Engineer: The target is the bacterial citrate lyase acyl carrier protein: MEILNNAIAGTLESSDAQVQVFPQKGELNIHVESSVMNQYGRQIKLTAENTLKQLGVTEGKLIIIDKGALECTLKARIECAVFRSCGQSETNIPWEVL

The starting antibody Fv, numbered sequentially along each chain, is: VH: QVQLVQSGAEVKKPGASVKVSCRASGYTITDYDMHWVRQAPGQGLEWMGWSIPRNGDTNYTQKFQGRVTLTTDTSINTAYMELSRLRPDDTAVYYCARENWGESGSTYLDPWGQGTLVTVSS VL: QSVLTQPPSASGSPGQSVTISCTGTSNGNGKMSSVSWYQHHPGKAPKLMIYEDSQRASGVPDRFSGSKSGNTASLTVSGLQAEDEADYYCNSEKSVSTLVFGGGTKLTVL

Here is the predicted structure of the unmutated complex.
């Protein structure tokens, strides 16, 4: 999948994460902010990288603002933001990837 | 006044094991990940791996996989590096270093322990 | 395998400026990740000088500055003083906190 448009998923509420995605050529850039960054930052970044790999995303910029999301919540927010960004949300959702 | 204080120098024979301690003060060891780095005589810094004191997870470079074990005793705020089947080329100063995450989401190491010289000779 | 290349030595006279380069192969994305710089006096702990390319660590004099352009990071030491004589290492993250160090640069103050 490709990030073709700006998109957002999730909230800044407790136990959630807000994920914004932006088109960017030539690299994949993941920016993470978390109140527990030193303790959980590695796991948050691994979850993001693995989720993007499963979606076949190799380019773009993500901004993740974590408010204590469970791994499954963070994964779902990344998936949602990417689907909203790629122009496949209306007609050709790849259900096997979800 | 965050500090990492390491155990003293050790002399070992080939085939032995060494266990280096790294005591954290001024912070709770489970709040940060820990890295280990060594420097052999006349060489640069060589990253060995990290541990997550909170859950016991570790990651080692392939070079050290199977010979290094990183552990933490949270009750005494202390991390350990054990290196087994020592060889003369394991002679080095071994450092622990605390991982930090910056505002741009990259990591850096601060503070470092003072280093532990391990000499492996027959 | 990611490699960070530094000159093996650099030198300058007291009061001069010296720039130490760190040139990396890509971490799989065609770009060098954020760079940290460490000062190492033999027999002491390494000391963080610069993190995230250009941020000075607490207590580091402003005569130490860092920058990065493309695949080259630079540490500049201005107003050289005798205590600046040390080994300097660049360090970058490959992915998921896998680190690599440059080979180090011995800075001599003449």
């Amino acid at each position: 999948m490709e990030i073709l448009n700006n998109a957002i998923a999730g909230t800044l509420e407790s136990s959630d994460a807000q994920v914004q995605v932006f088109p960017q050529k030539g690299e994949l850039n993941i920016h993470v902010e978390s109140s527990v960054m030193n303790q959980y930052g590695r796991q948050i970044k691994l979850t993001a990288e693995n989720t993007l790999k499963q979606l076949g995303v190799t380019e773009g910029k993500l901004i993740i603002i974590d408010k204590g999301a469970l791994e499954c919540t963070l994964k779902a927010r990344i998936e949602c933001a990417v689907f909203r960004s790629c122009g496949q949300s209306e007609t050709n959702i790849p259900w096997e990837v979800l | 006044q965050v500090q990492l204080v390491q155990s003293g120098a050790e002399v070992k024979k080939p085939g032995a094991s060494v266990k280096v301690s790294c005591r954290a003060s001024g912070y709770t060891i489970t709040d940060y990940d820990m890295h280990w780095v060594r420097q052999a005589p006349g060489q640069g810094l060589e990253w060995m791996g990290w541990s997550i004191p909170r859950n016991g997870d570790t990651n080692y470079t392939q070079k050290f996989q199977g010979r290094v074990t990183l552990t933490t005793d949270t009750s005494i705020n202390t991390a350990y590096m054990e290196l087994s089947r020592l060889r003369p080329d394991d002679t080095a100063v071994y450092y622990c270093a605390r991982e930090n995450w910056g505002e741009s989401g990259s990591t850096y190491l601060d503070p470092w322990g003072q280093g532990t010289l391990v000499t492996v000779s027959s | 395998q990611s490699v960070l290349t530094q000159p093996p030595s650099a030198s300058g006279s007291p009061g001069q400026s010296v720039t130490i380069s760190c040139t990396g192969t890509s971490n799989g994305n065609g770009k060098m990740s954020s760079v940290s710089w460490y000062q190492h006096h033999p027999g002491k702990a390494p000391k963080l000088m610069i993190y995230e390319d250009s941020q000075r660590a607490s207590g580091v004099p402003d005569r130490f500055s860092g920058s990065k352009s493309g695949n080259t990071a630079s540490l500049t030491v201005s107003g050289l003083q005798a205590e600046d004589e040390a080994d300097y290492y660049c360090n970058s993250e490959k992915s998921v906190s896998t680190l690599v160090f440059g080979g180090g640069t011995k800075l001599t103050v003449l």

Analyst: Every structure here is computed, and every increase, decrease or lack of change is an estimate rather than a measurement.

Engineer: The first design takes heavy threonine 30 to serine, heavy arginine 54 to valine and light serine 97 to tyrosine. What do the original residues touch?

Analyst: Heavy Thr30 grazes the target's Gln39. Heavy Arg54 hydrogen-bonds to that residue's backbone and rests against target Tyr40, while light Ser97 hydrogen-bonds to target Arg42. Predicted affinity decreases sharply, and no reliable pose emerges. Valine cannot make arginine's hydrogen bond, and tyrosine may crowd the serine's site, but their effects cannot be separated.

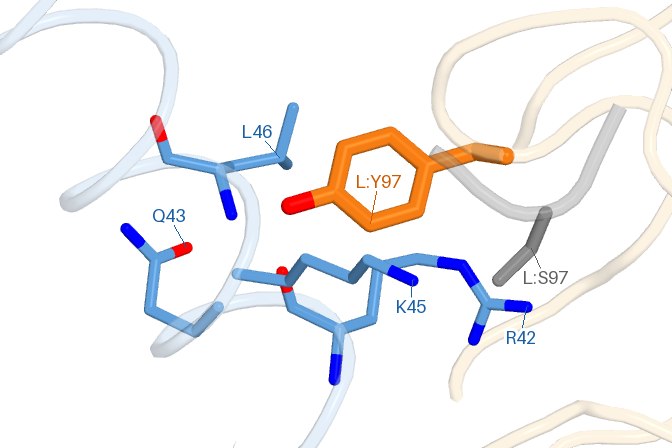
Light serine 97 to tyrosine is overlaid on the earlier pose near Arg42, Gln43, Lys45 and Leu46, with the old side chain gray, the new one orange and target residues blue. These views use one predicted model apiece and draw its polar contacts as dashes; the text goes by what most predictions agree on, which may be fewer bonds.

Engineer: What about heavy glutamate 99 to arginine, heavy glutamate 103 to glutamine and light asparagine 29 to isoleucine?

Analyst: Heavy Glu99 forms a salt bridge with target Arg42. Heavy Glu103 brushes target His31, and light Asn29 skims the target's loop from Gly26 to Leu28. The decrease in predicted affinity is large, with the binder's placement uncertain. Facing Arg42 with another positive charge is the likeliest cause, though the other mutations may contribute.

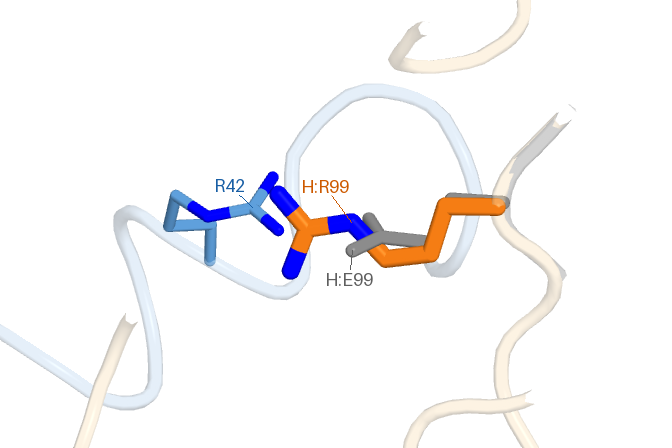
Heavy glutamate 99 to arginine is overlaid on the earlier pose beside target Arg42.

Engineer: And light lysine 31 to tyrosine, alone?

Analyst: The lysine makes only faint contact with target Glu27. Predicted affinity decreases. The tyrosine grazes target Leu28 instead. Light Glu93 gains a salt bridge to target Lys45, which light Val96 now also touches, but light Ser97 loses its hydrogen bond to Arg42. That loss may matter, although these mixed changes give no clear explanation.

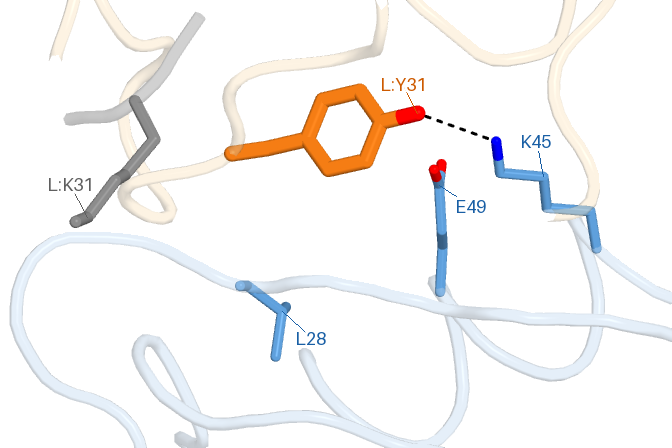
Light lysine 31 to tyrosine appears near target Leu28, Lys45 and Glu49, with the old binder overlaid on the new pose.

Engineer: Next come heavy threonine 30 to aspartate, heavy aspartate 31 to proline and light asparagine 29 to arginine.

Analyst: All are peripheral: heavy Thr30 near target Gln39, heavy Asp31 near target Asn38 and Gln39, and light Asn29 by the Glu27 loop. Predicted affinity decreases steeply, and the complex cannot be modelled with confidence. Such slight contacts don't explain it. Proline restricts the backbone and might distort the first heavy binding loop, CDR-H1.

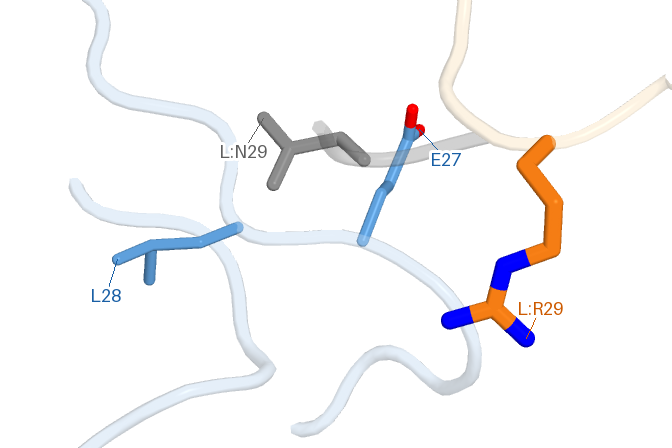
Light asparagine 29 to arginine is overlaid on the earlier pose near target Glu27 and Leu28.

Engineer: How does heavy glycine 105 to aspartate fare?

Analyst: This glycine, in CDR-H3, hydrogen-bonds through its backbone to target Lys45. Predicted affinity increases, making this design the incumbent. Aspartate forms a salt bridge with Lys45, lies against target His31 and Val32, and hydrogen-bonds to the Val32 backbone. Reaching both the target's helix and its strand apparently outweighs losing heavy Asp33's salt bridge to Arg42 and light Val96's contact with target Leu46.

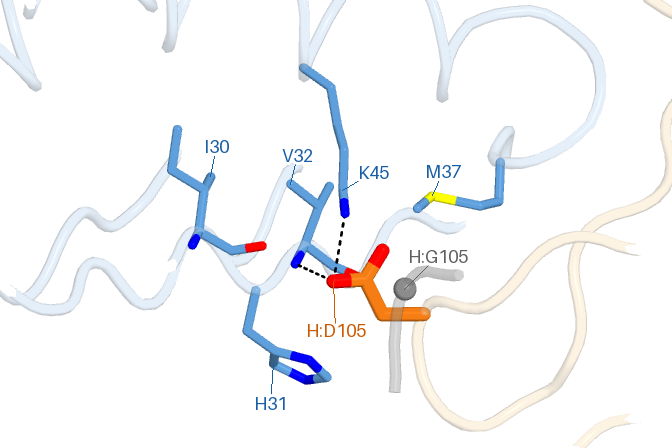
Heavy glycine 105 to aspartate is shown with target His31, Val32 and Lys45.

Engineer: On that incumbent, what does light serine 97 to histidine do?

Analyst: The serine, in CDR-L3, now only brushes target Arg42, Leu46 and Glu49. There is a large decrease in predicted affinity, and no dependable pose. The histidine alone is responsible, perhaps because its rigid ring fits poorly against the helix. A residue with weak contacts can still have little room around it.

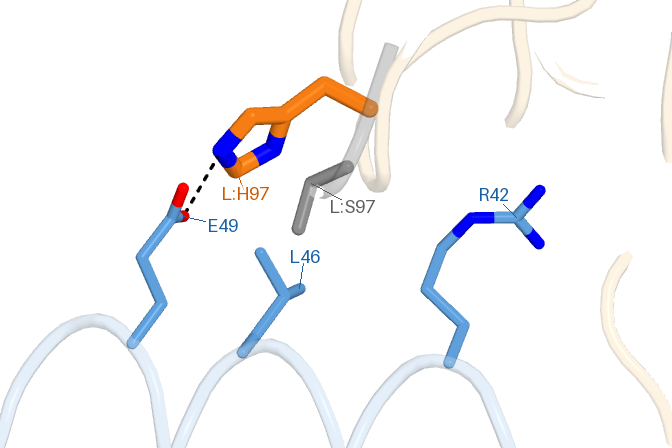
Light serine 97 to histidine is shown with target Arg42, Leu46 and Glu49.

Engineer: What about heavy asparagine 100 to leucine?

Analyst: The asparagine is just within reach of target Asn38. Predicted affinity is essentially unchanged, so the incumbent stays. Leucine is equally marginal there, suggesting that neither a polar nor a greasy side chain offers the target much at this spot.

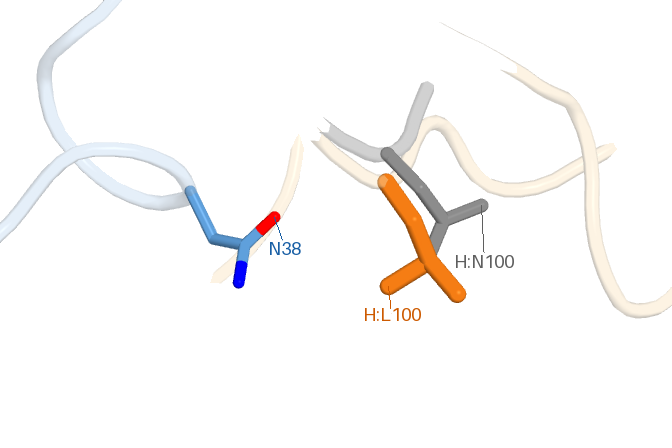
Heavy asparagine 100 to leucine is shown beside target Asn38.

Engineer: And light glutamate 93 to tyrosine?

Analyst: In the incumbent, that glutamate only grazes target Arg42 and Lys45. Predicted affinity holds level, and the mutation is not kept. Tyrosine stays faintly in touch with Lys45. Heavy Asp33 regains its salt bridge to Arg42, while light Val96 meets Leu46 and makes a backbone hydrogen bond to Arg42. Evidently, added contacts need not bring a net gain.

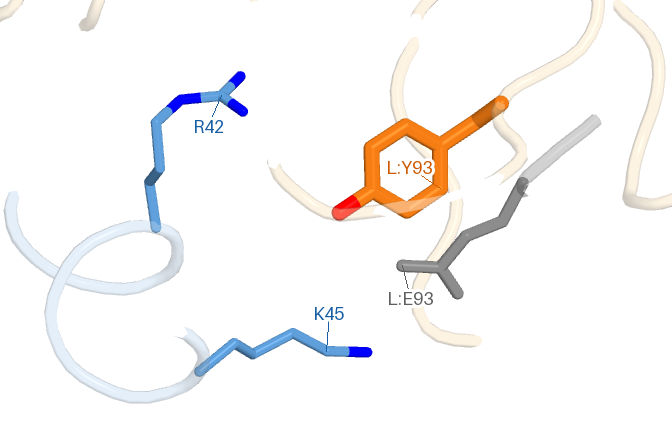
Light glutamate 93 to tyrosine is shown with target Arg42 and Lys45.

Engineer: Now take heavy aspartate 31 to glutamate, light lysine 31 to tyrosine and light serine 97 to threonine.

Analyst: Beforehand, heavy Asp31 skims target Asn38 and Gln39, light Lys31 skims Glu27, and light Ser97 sits loosely by Arg42, Leu46 and Glu49. Predicted affinity increases, and all three mutations enter the incumbent. Heavy Glu31 remains marginal, and light Tyr31 has no consistent target contact. Light Thr97, however, nestles against Leu46 and Glu49 and hydrogen-bonds to Glu49. Elsewhere, heavy Asp57 reaches Leu46, and heavy Trp101 hydrogen-bonds to the backbone of target Met37. Threonine plausibly helps by adding a methyl while keeping a hydroxyl, but this design doesn't isolate it.

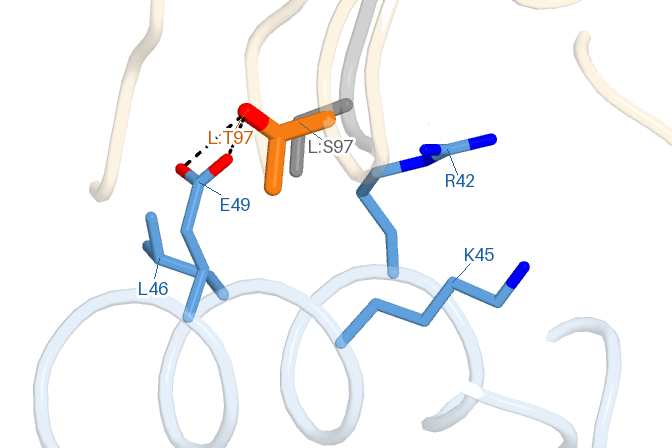
Light serine 97 to threonine is shown with target Arg42, Lys45, Leu46 and Glu49.

Engineer: What follows from heavy aspartate 57 to leucine with heavy threonine 107 to serine?

Analyst: Asp57, in CDR-H2, lies against target Leu46, and Thr107 has only glancing contact with target Arg42. The pair increases predicted affinity and is carried forward. Leu57 rests on target Gln43, while Ser107 stays marginal. An uncharged side chain may be easier to bury against this helix than a carboxylate, though either mutation could account for the gain.

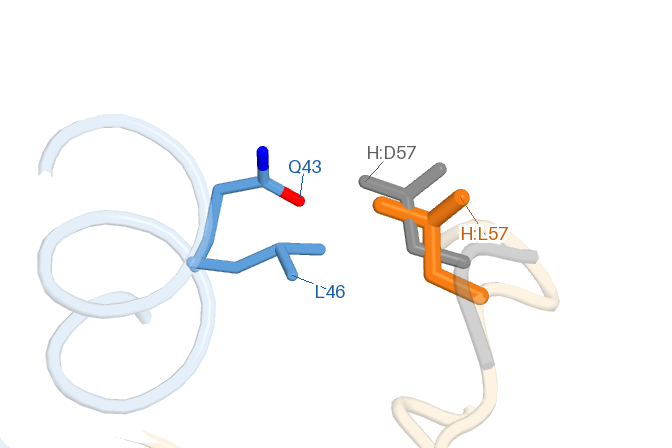
Heavy aspartate 57 to leucine is shown with target Gln43 and Leu46.

Engineer: Then heavy threonine 30 to serine with heavy aspartate 105 to glutamate?

Analyst: Thr30 grazes target Gln39. Asp105 holds target His31 and Val32 and pairs with Lys45. Predicted affinity stays about the same, leaving the incumbent in place. Ser30 has no lasting contact, and the longer Glu105 lies against target Glu33 and Met37 instead. Those contacts may offset the lost salt bridge and hydrogen bond, so aspartate's arrangement seems not to be the only workable one.

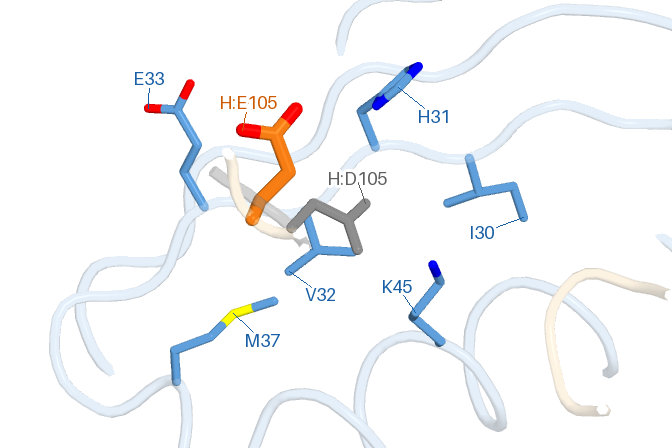
Heavy aspartate 105 to glutamate is shown with target His31, Val32, Glu33, Met37 and Lys45.

Engineer: How about light asparagine 27 to histidine and light glutamate 93 to arginine?

Analyst: Light Asn27 brushes target Gly26 and Glu27, and light Glu93 by now has a salt bridge to target Lys45. Predicted affinity decreases greatly, without a trustworthy pose. Neutral tyrosine was tolerated at 93 before that bridge was part of the incumbent, whereas arginine would both break it and repel Lys45. That is a likely reason, though the histidine may share the cost.

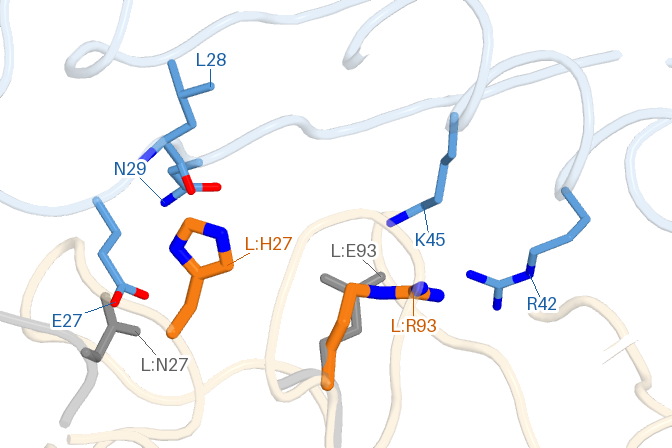
Light glutamate 93 to arginine and asparagine 27 to histidine are overlaid on the earlier pose near target Glu27, Arg42 and Lys45.

Engineer: What if heavy glutamate 31 to aspartate restores the starting residue?

Analyst: The glutamate sits at the fringe of target Asn38 and Gln39. No real change in predicted affinity results, and the incumbent keeps Glu31. Aspartate makes the same faint contacts, so this position probably contributed little to the earlier combined gain.

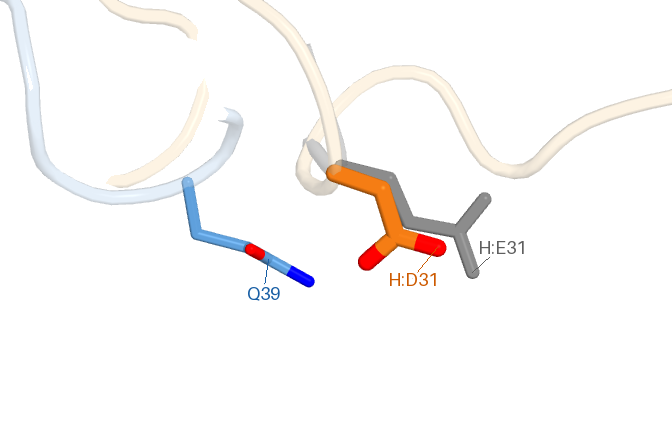
Heavy glutamate 31 to aspartate is shown beside target Gln39.

Engineer: Consider heavy isoleucine 52 to lysine with light serine 26 to alanine.

Analyst: Heavy Ile52 presses against target Arg42 and Gln43, while light Ser26 hardly reaches Glu27. Predicted affinity decreases by a wide margin. Light Ala26 has no stable contact. Heavy Lys52 hydrogen-bonds to the Gln39 backbone but brings its positive charge close to Arg42. Other polar contacts form, including heavy Asp33's salt bridge, yet heavy Trp50 loses Leu46, and the hydrogen bonds from heavy Asn55 to Gln43 and heavy Asp105 to Val32 disappear. Repulsion and lost packing seem likelier causes than the alanine.

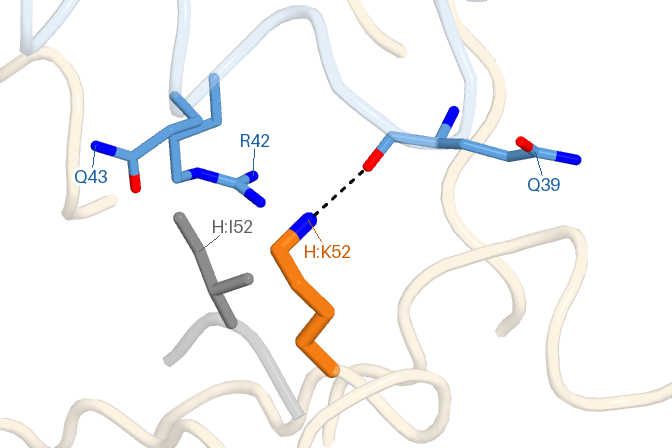
Heavy isoleucine 52 to lysine is shown with target Gln39, Arg42 and Gln43.

Engineer: And light threonine 97 to tyrosine?

Analyst: Threonine fits against target Leu46 and Glu49, with a hydrogen bond to the latter. Here predicted affinity decreases. Tyrosine touches both residues, but its hydrogen bond goes to target Asn50. Its hydroxyl probably reaches too far to serve Glu49.

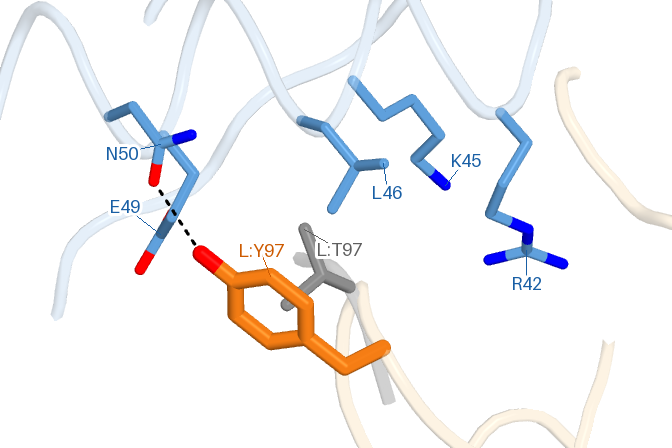
Light threonine 97 to tyrosine is shown with target Leu46, Glu49 and Asn50.

Engineer: What about light threonine 97 to glutamine?

Analyst: It replaces the same contacts with Leu46 and Glu49, and the result is a decrease in predicted affinity. Glutamine keeps Leu46 and hydrogen-bonds to the Lys45 backbone, but gives up Glu49. Heavy Trp50 also loses Leu46, and light Val96 loses Lys45. Together with histidine and tyrosine, this suggests that larger side chains suit the site poorly.

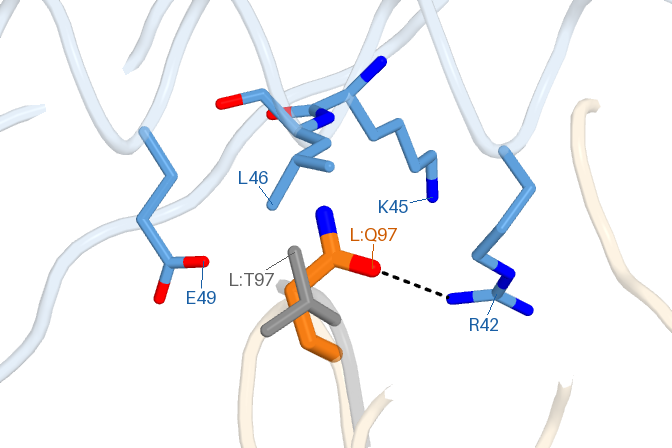
Light threonine 97 to glutamine is shown with target Lys45, Leu46 and Glu49.

Engineer: Which design is best overall?

Analyst: The incumbent that carries heavy Glu31, Leu57, Asp105 and Ser107 with light Tyr31 and Thr97. Its modelled interface is confident, and its predicted affinity is far above the starting design's. Its sequence is: VH: QVQLVQSGAEVKKPGASVKVSCRASGYTITEYDMHWVRQAPGQGLEWMGWSIPRNGLTNYTQKFQGRVTLTTDTSINTAYMELSRLRPDDTAVYYCARENWGESDSSYLDPWGQGTLVTVSS VL: QSVLTQPPSASGSPGQSVTISCTGTSNGNGYMSSVSWYQHHPGKAPKLMIYEDSQRASGVPDRFSGSKSGNTASLTVSGLQAEDEADYYCNSEKSVTTLVFGGGTKLTVL

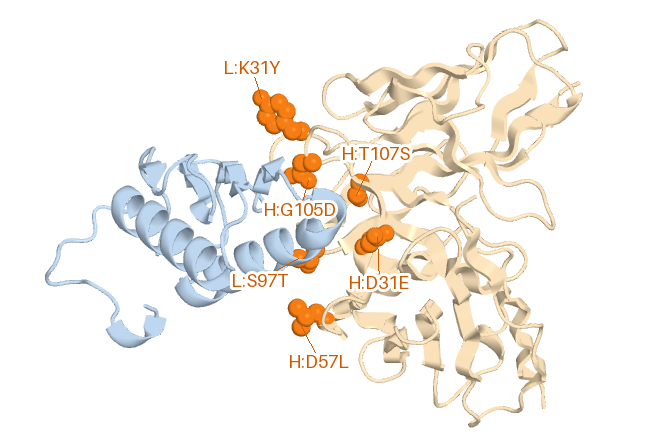
The whole final complex shows the target in pale blue, the binder in pale orange and side chains that differ from the start as orange spheres.

Engineer: So what does this target want from a binder?

Analyst: The predictions favor covering its helical stretch from Met37 to Glu49 and meeting Arg42 and Lys45 with acidic side chains. Heavy Glu99 pairs with Arg42, while heavy Asp105 and light Glu93 pair with Lys45. An acid at heavy 105 also reaches the neighboring strand, and aspartate there is the only gain traced to a single mutation.

Around these charges, the favored design packs aromatic and aliphatic residues against the helix: heavy Tyr32, Trp50, Ile52, Leu57 and Trp101, and light Val96. Heavy Arg54 and Asn55 supply hydrogen bonds to Gln39 and Gln43. Light 97 does best small and hydroxyl-bearing, with threonine serving both Leu46 and Glu49.

The predictions disfavor larger residues at light 97. They also argue against positive charges at heavy 52, heavy 99 and light 93, although each of those appears only alongside other mutations. Fringe positions offer little: aspartate and glutamate are interchangeable at heavy 31, as are asparagine and leucine at heavy 100.